# Binder mutations against a GIY-YIG domain-containing protein

The target is a GIY-YIG domain-containing protein, or possibly one domain of it, from unclassified Candidatus Omnitrophota.

Target sequence: MEILLKEEAKYRSYMLFMNINKNLSLRIGKLGELRFNKGKYIYVGSARKGLDNRIQRHLAKNKKLFWHIDYLTIHPRVEVFKVGVSNIEECKLAGFLKRRLDVIPGFGCSDCNCEGHLFRYDREVSLPKGVEILWI

Starting minibinder: QPLTLANYNFEGKSDEATLIFLKLFLFILKKTMKRNGKATKEQLEEAKKAKRLIKEYKKKVAQ

All structures and outcomes here are computed predictions, and none has been confirmed by experiment.

## Along the binder's first helix

Q: What does A17G/K31F, in the first helix, do to the starting design?

A: The modelled interaction gets much stronger, and this mutant becomes the parent. K31 has no lasting contact, whereas F31 lies against target I136, a good hydrophobic match. G17 gives up most of alanine's contact with target Y11. The binder also shifts: its Q1 and L3 reach target W135 and L134, while its K23 loses a salt bridge to target D52. The phenylalanine is the likelier source of the gain, but neither mutation is tested alone.

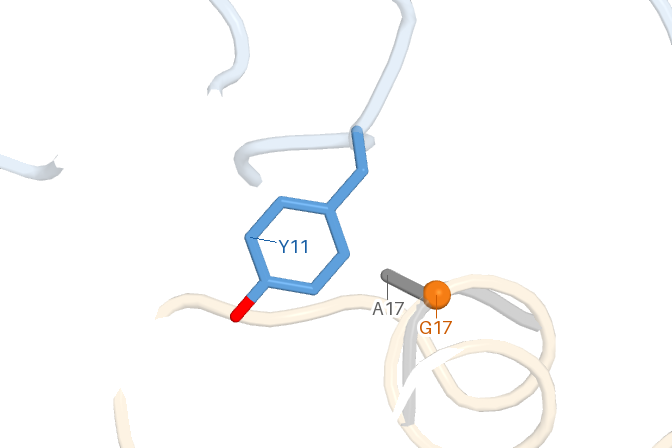
A17G near target Y11, with the old binder laid onto the new pose; in close-ups the old side chain is gray, the new one orange and target residues blue. The close-ups each come from a single predicted structure, whose polar contacts are dashed; the discussion ignores those that don't recur across predictions.

Q: How does G17A/K30E/T32I compare with this parent?

A: It is more likely to bind, by the model, and all three mutations carry forward. The restored methyl group of A17 meets target Y11 again, and alanine generally suits a helix better than glycine. I32 keeps threonine's contact with target I136 but offers a wholly nonpolar surface. Position 30 makes no consistent contact either way. The individual contributions cannot be separated.

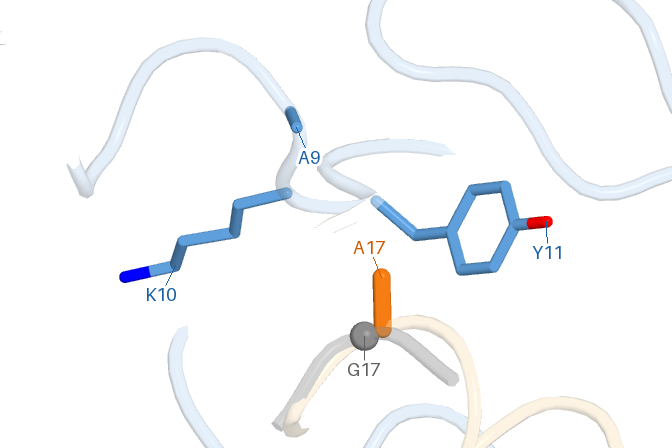
G17A beside target A9, K10 and Y11.

Q: What happens with L3F/R35W, in the N-terminal loop and late in the helix?

A: The modelled interaction gets much weaker. In the parent, L3 rests on target L134 and R35 forms a salt bridge with target E79. Tryptophan cannot supply that charge, and phenylalanine needs more room than leucine. Either could matter, but the mutant has no reliable pose to inspect.

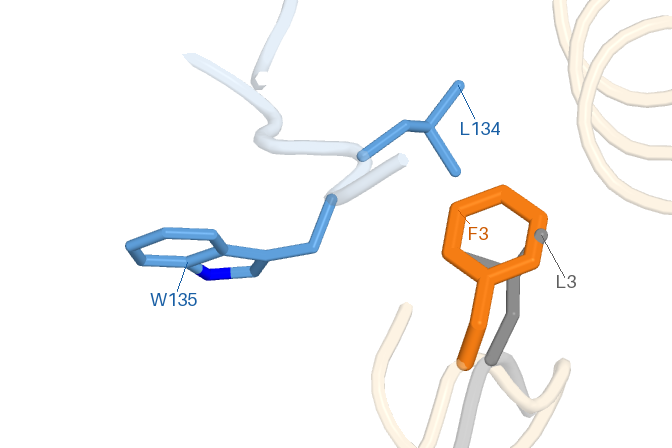
L3F near target L134 and W135, with the mutant laid onto the parent's pose.

Q: How does the helix respond to A17V/L24Y?

A: Binding becomes far less likely, by the model. The parent's A17 sits against target Y11, and its L24 contacts target I55 and L134. Both replacements are bigger, so crowding is plausible, though the model cannot place this mutant with confidence.

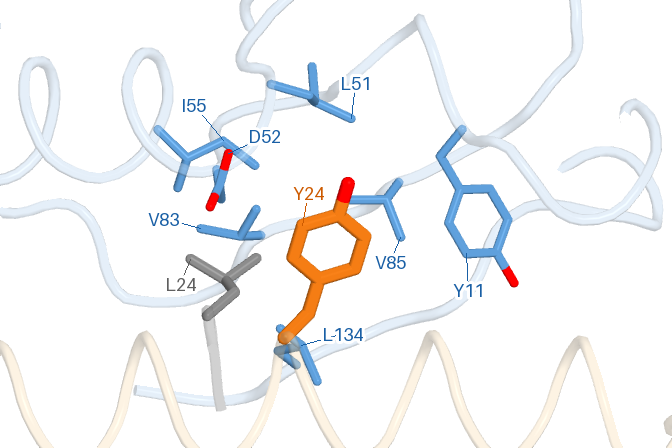
L24Y among target Y11, L51, D52, I55, V83, V85 and L134.

Q: What comes of the polar substitutions A17S/I20T/I32R?

A: The modelled interaction is about as strong as before, and the parent stays. S17 keeps the contact with target Y11 and hydrogen-bonds to the backbone of target A9 and Y11. T20 touches target Y11 and L51, where I20 touched D52. R32 still lies against target I136 and bonds to the W135 backbone, but binder L3 leaves target L134. The new hydrogen bonds may only repay the cost of taking polar groups out of water.

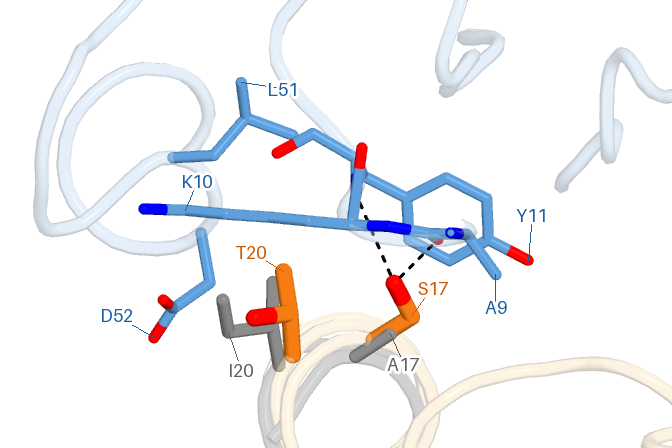
A17S and I20T near target A9, K10, Y11, L51 and D52.

## The N-terminal loop and the helix face

Q: Where does L3H/Y8R/F27I leave the design?

A: With a weaker modelled interaction. In the loop, H3 trades leucine's contact with target L134 for a hydrogen bond to the W135 backbone. R8 loses tyrosine's hydrogen bond to target Y11, gaining a salt bridge to E132 and a bond to the I133 backbone. In the helix, I27 touches target D52 and Q56 but misses L59, which F27 reaches. The added polar contacts apparently do not make up for what is lost.

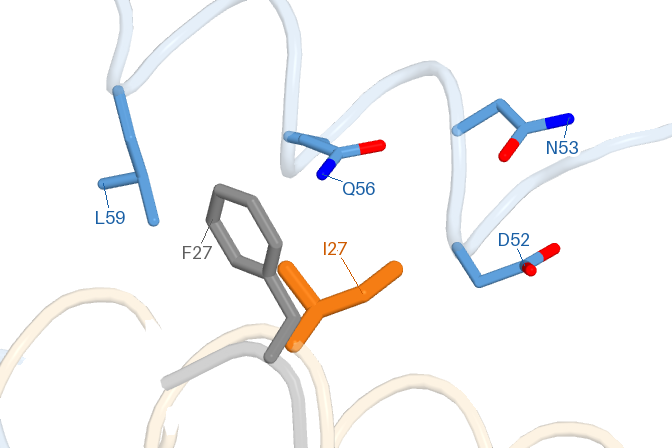
F27I near target D52, N53, Q56 and L59.

Q: What is the effect of exchanging hydrophobic side chains in L24F/F27L/I32M?

A: The mutant is much less likely to bind, by the model, and has no dependable pose. The parent sets L24 against target I55 and L134, F27 against Q56 and L59, and I32 against I136. All three positions stay nonpolar, which suggests that shape matters as well as hydrophobicity.

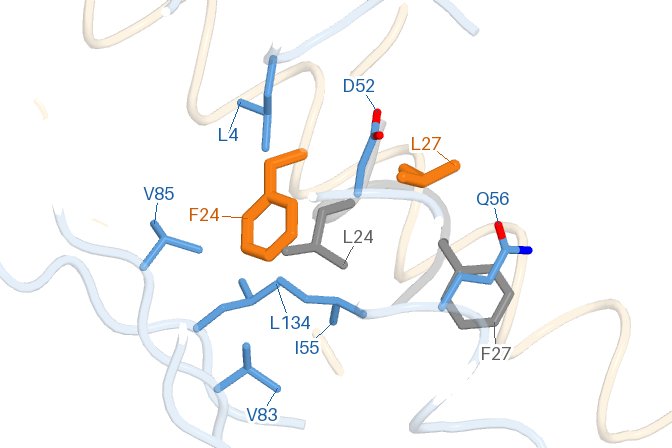
L24F and F27L with target L4, D52, I55, Q56, V83, V85 and L134.

Q: How do the two tyrosines of L3Y/I20Y fare?

A: The modelled interaction weakens greatly. Y3 spreads from target L134 onto W135 and I136, while Y20 meets target A9 and Y11 instead of D52. The binder shifts, and its Y8, K13 and A17 lose their contacts with target Y11. The rings seem to find new partners at the expense of the existing fit.

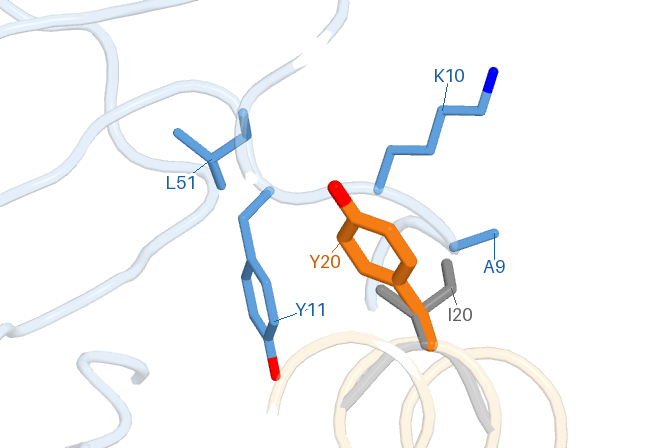
I20Y near target A9, K10, Y11 and L51, with the old binder laid onto the new pose.

Q: What about I32M/R35L, toward the end of the helix?

A: By the model, the chance of binding falls sharply. Flexible methionine replaces the branched I32 that lies on target I136, and leucine cannot form R35's salt bridge with target E79. With no trustworthy pose, the loss cannot be assigned to either change.

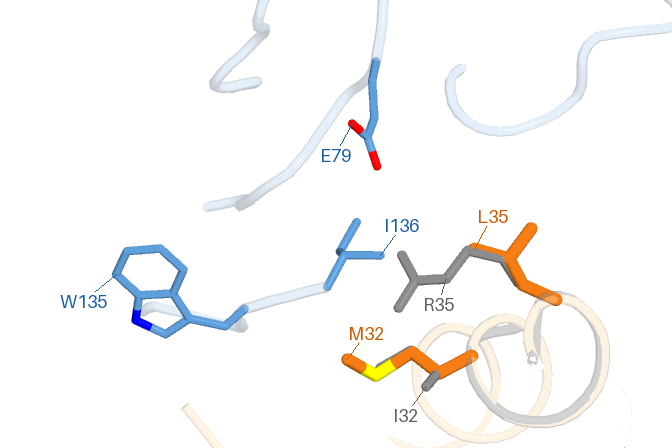
I32M and R35L near target E79, W135 and I136, with the mutant laid onto the parent's pose.

Q: What does S14M/L24Y/I28M do?

A: It makes the modelled interaction far weaker and leaves the pose uncertain. S14, in the loop, only grazes target A9 in the parent. L24 and I28 both contact target L134, with I55 and I136 as their other respective partners. Reshaping both may spoil that hydrophobic fit, and L24Y is shared with an earlier mutant that also loses heavily.

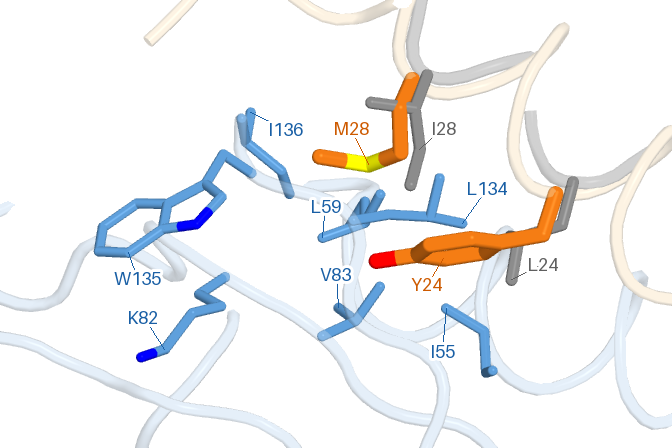
L24Y and I28M near target I55, L59, K82, V83, L134, W135 and I136, with the mutant laid onto the parent's pose.

Q: How is the helix affected by F25M/F27Y/R35F?

A: This mutant is far less likely to bind, by the model. It removes the F25 ring from target L134, adds a hydroxyl to the ring lying on target Q56 and L59, and takes away the charge that pairs with target E79. No convincing pose emerges, so each remains a possible cause.

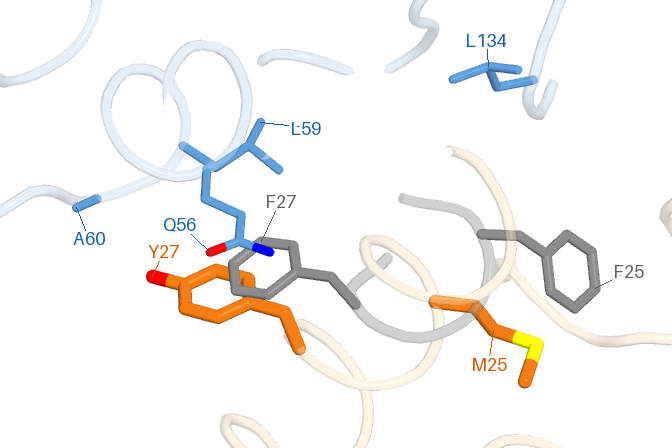
F27Y and F25M near target Q56, L59, A60 and L134.

## Around target Y11 and D52

Q: What does K13F alone do in the loop before the helix?

A: The modelled interaction gets weaker. K13 lies against target Y11 and E132 and forms a salt bridge with the latter. F13 touches target A9 and Y11 but leaves E132, as do binder Y8 and F21. Lysine's flexible chain and charged tip appear to suit this partly polar spot better than a ring.

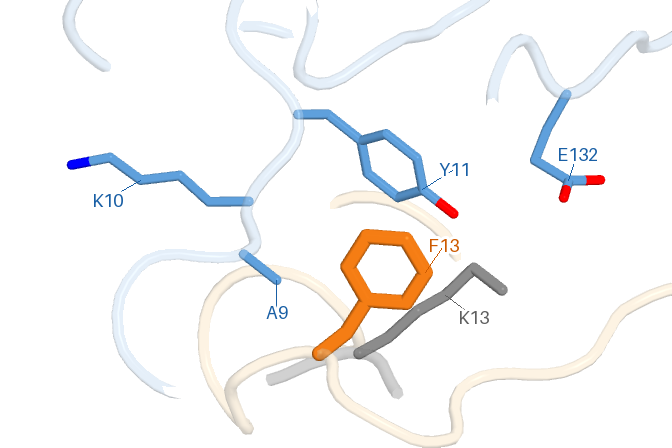
K13F beside target A9, K10, Y11 and E132.

Q: And I20S alone, in the helix?

A: The modelled interaction becomes much weaker. I20 presses against target D52, whereas serine scarcely reaches it, and a new contact between binder L24 and D52 does not compensate. Even beside a charged residue, this position seems to need some bulk. Threonine, tolerated earlier alongside other mutations, keeps the branching that serine lacks.

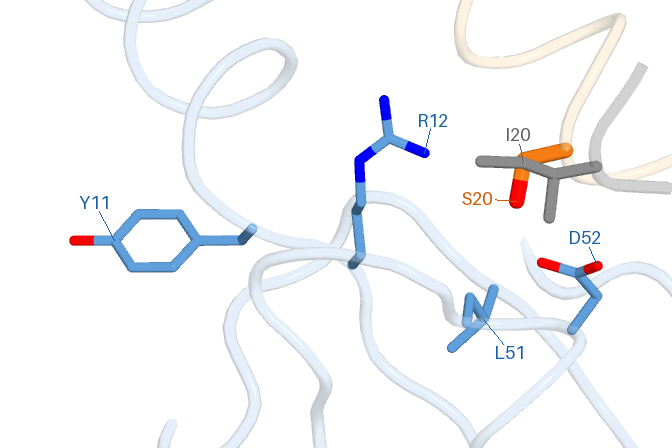
I20S near target Y11, R12, L51 and D52.

Q: What follows from T4I in the N-terminal loop?

A: Binding is more likely, by the model, and this mutant becomes the parent. Neither residue makes a persistent target contact, so the effect appears indirect. Binder Y8 switches its hydrogen bond from target Y11 to the I133 backbone. Binder K13 loses its salt bridge with target E132 but bonds to the E8 backbone and touches A9, while binder L24 leaves target L134. The loop may settle differently, but the contacts do not show why.

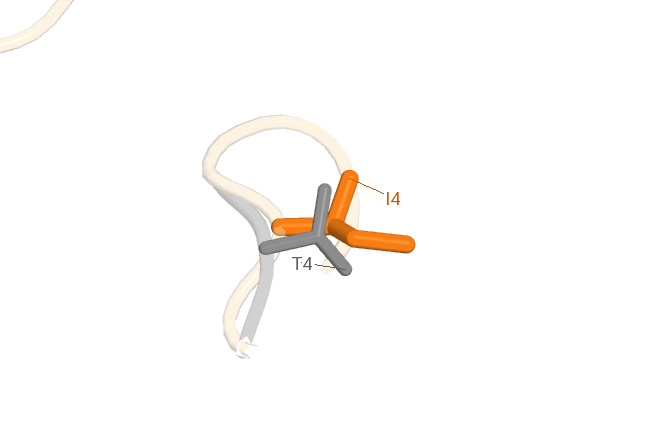
T4I, with no target residue close enough to be drawn.

Q: How does Q1E/S14P/A17G compare with the parent?

A: Its modelled interaction is weaker. E1 hydrogen-bonds to target W135, which Q1 only brushes. However, the parent's S14 makes a backbone-to-backbone hydrogen bond with target A9, and this disappears with proline, which has no backbone NH and restricts the loop. G17 nearly loses target Y11. The pose shifts, and binder K13 lets go of target E8, A9 and Y11, probably outweighing the gain at the terminus.

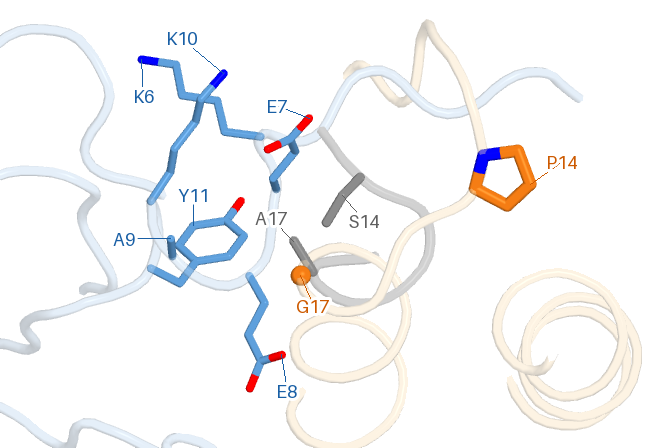
A17G and S14P near target K6, E7, E8, A9, K10 and Y11.

## Across the target's strands and helices

Q: What is the outcome for L3Y/F21S/F31Y?

A: By the model, it is much less likely to bind. The parent's F21 spans target Y11, V85 and L134, a surface that serine is too small to cover. The tyrosines also bring hydroxyls to where L3 meets target L134 and F31 meets I136. Losing the F21 ring is a plausible cause, but it is not isolated and the pose is unreliable.

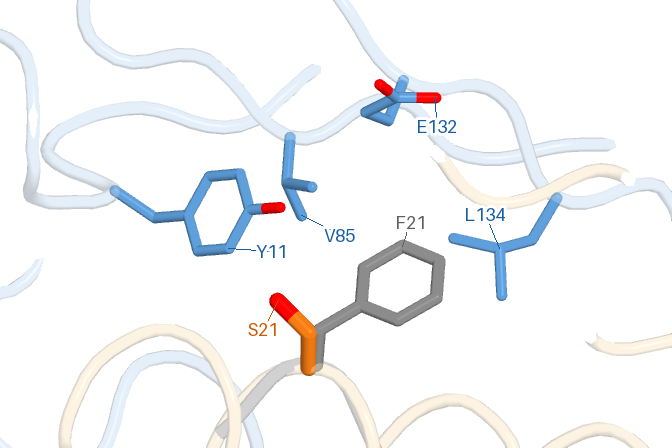
F21S near target Y11, V85, E132 and L134, with the mutant laid onto the parent's pose.

Q: How does S14Y/F27M/F31L change things?

A: The modelled interaction is far weaker. M27 keeps phenylalanine's contacts with target Q56 and L59 and adds I55, while L31 touches target L59 instead of I136. Y14 loses serine's backbone bond to target A9, and binder K13 again detaches from target E8, A9 and Y11. The damage may come from the loop, the lost rings or both.

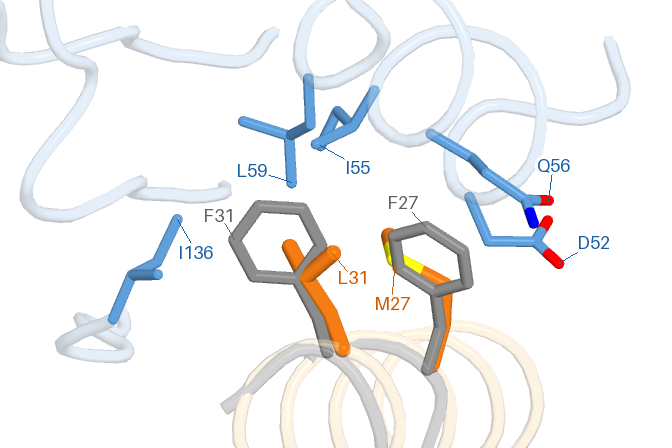
F27M and F31L near target D52, I55, Q56, L59 and I136.

Q: What happens mid-helix with K23T/L24R/F27I?

A: The mutant is far less likely to bind, by the model, and takes a different pose. T23 loses lysine's faint contact with target D52 and Q56. R24 leaves target I55, touches L51 and L134, and bonds to the Y11 backbone. I27 meets target D52 instead of Q56 and L59. Placing a charge on this hydrophobic face may drive the rearrangement.

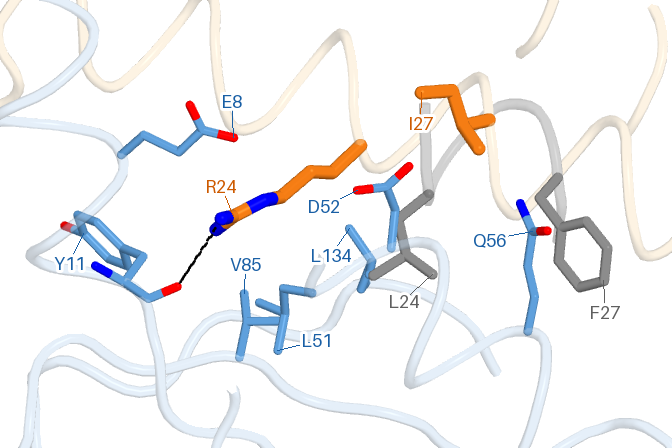
L24R and F27I with target E8, Y11, L51, D52, Q56, V85 and L134.

Q: What does A17V do by itself?

A: It greatly weakens the modelled interaction. V17 retains alanine's contact with target Y11 and adds K10. However, binder K13 loses target E8 and A9, and binder S14 loses its backbone bond to A9. The branched side chain probably pushes the neighbouring loop away from the target.

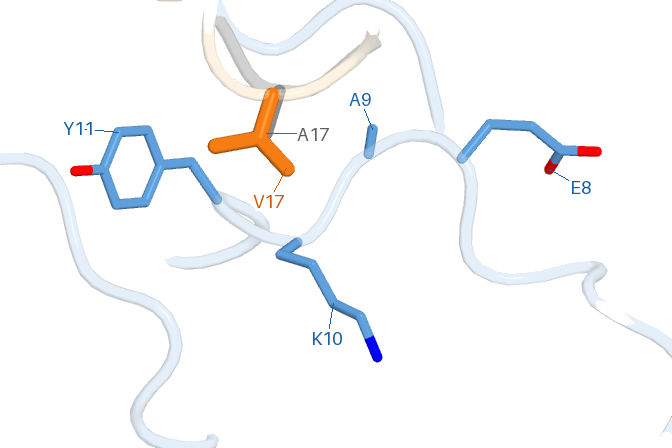
A17V beside target E8, A9, K10 and Y11.

## The whole interface

The best design overall is the T4I mutant, which carries T4I/K30E/K31F/T32I relative to the start. Its interface is confidently predicted, and its modelled interaction is much stronger than the starting design's.

Final minibinder: QPLILANYNFEGKSDEATLIFLKLFLFILEFIMKRNGKATKEQLEEAKKAKRLIKEYKKKVAQ

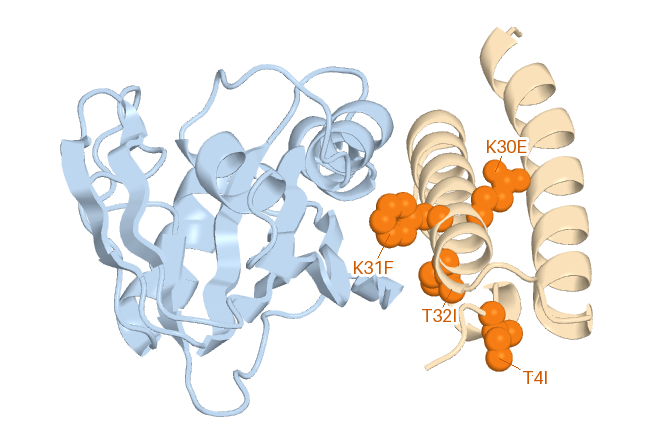
The final complex, with the target pale blue, the binder pale orange and side chains that differ from the start as orange spheres.

The predictions favor a hydrophobic face over target V85, L134 and I136. Binder L3, F21, F25 and I28 gather on L134, with F21 also reaching V85 and Y11, while I28, F31 and I32 surround I136. Against the target helix, they favor a medium-sized branched residue at binder position 20 by D52, leucine at 24 on I55, and phenylalanine at 27 on Q56 and L59.

Near target E8 to Y11, they favor a small residue at binder position 17, with alanine retained and serine tolerated in combination. This appears to leave room for binder K13 and S14 to hydrogen-bond to the target backbone. Binder Y8 bonds to the backbone at target I133, and isoleucine at position 4 seems to help indirectly.

The clearest changes to avoid in the binder are A17V, I20S and K13F, each predicted to weaken binding alone. Every mutant that alters L3, S14, L24, F27 or R35 also does worse, though always with other mutations present, and R35's salt bridge is not among the final contacts. Overall, the predictions favor keeping the close hydrophobic fit and the loop's backbone hydrogen bonds over adding bulk or polar contacts at their expense.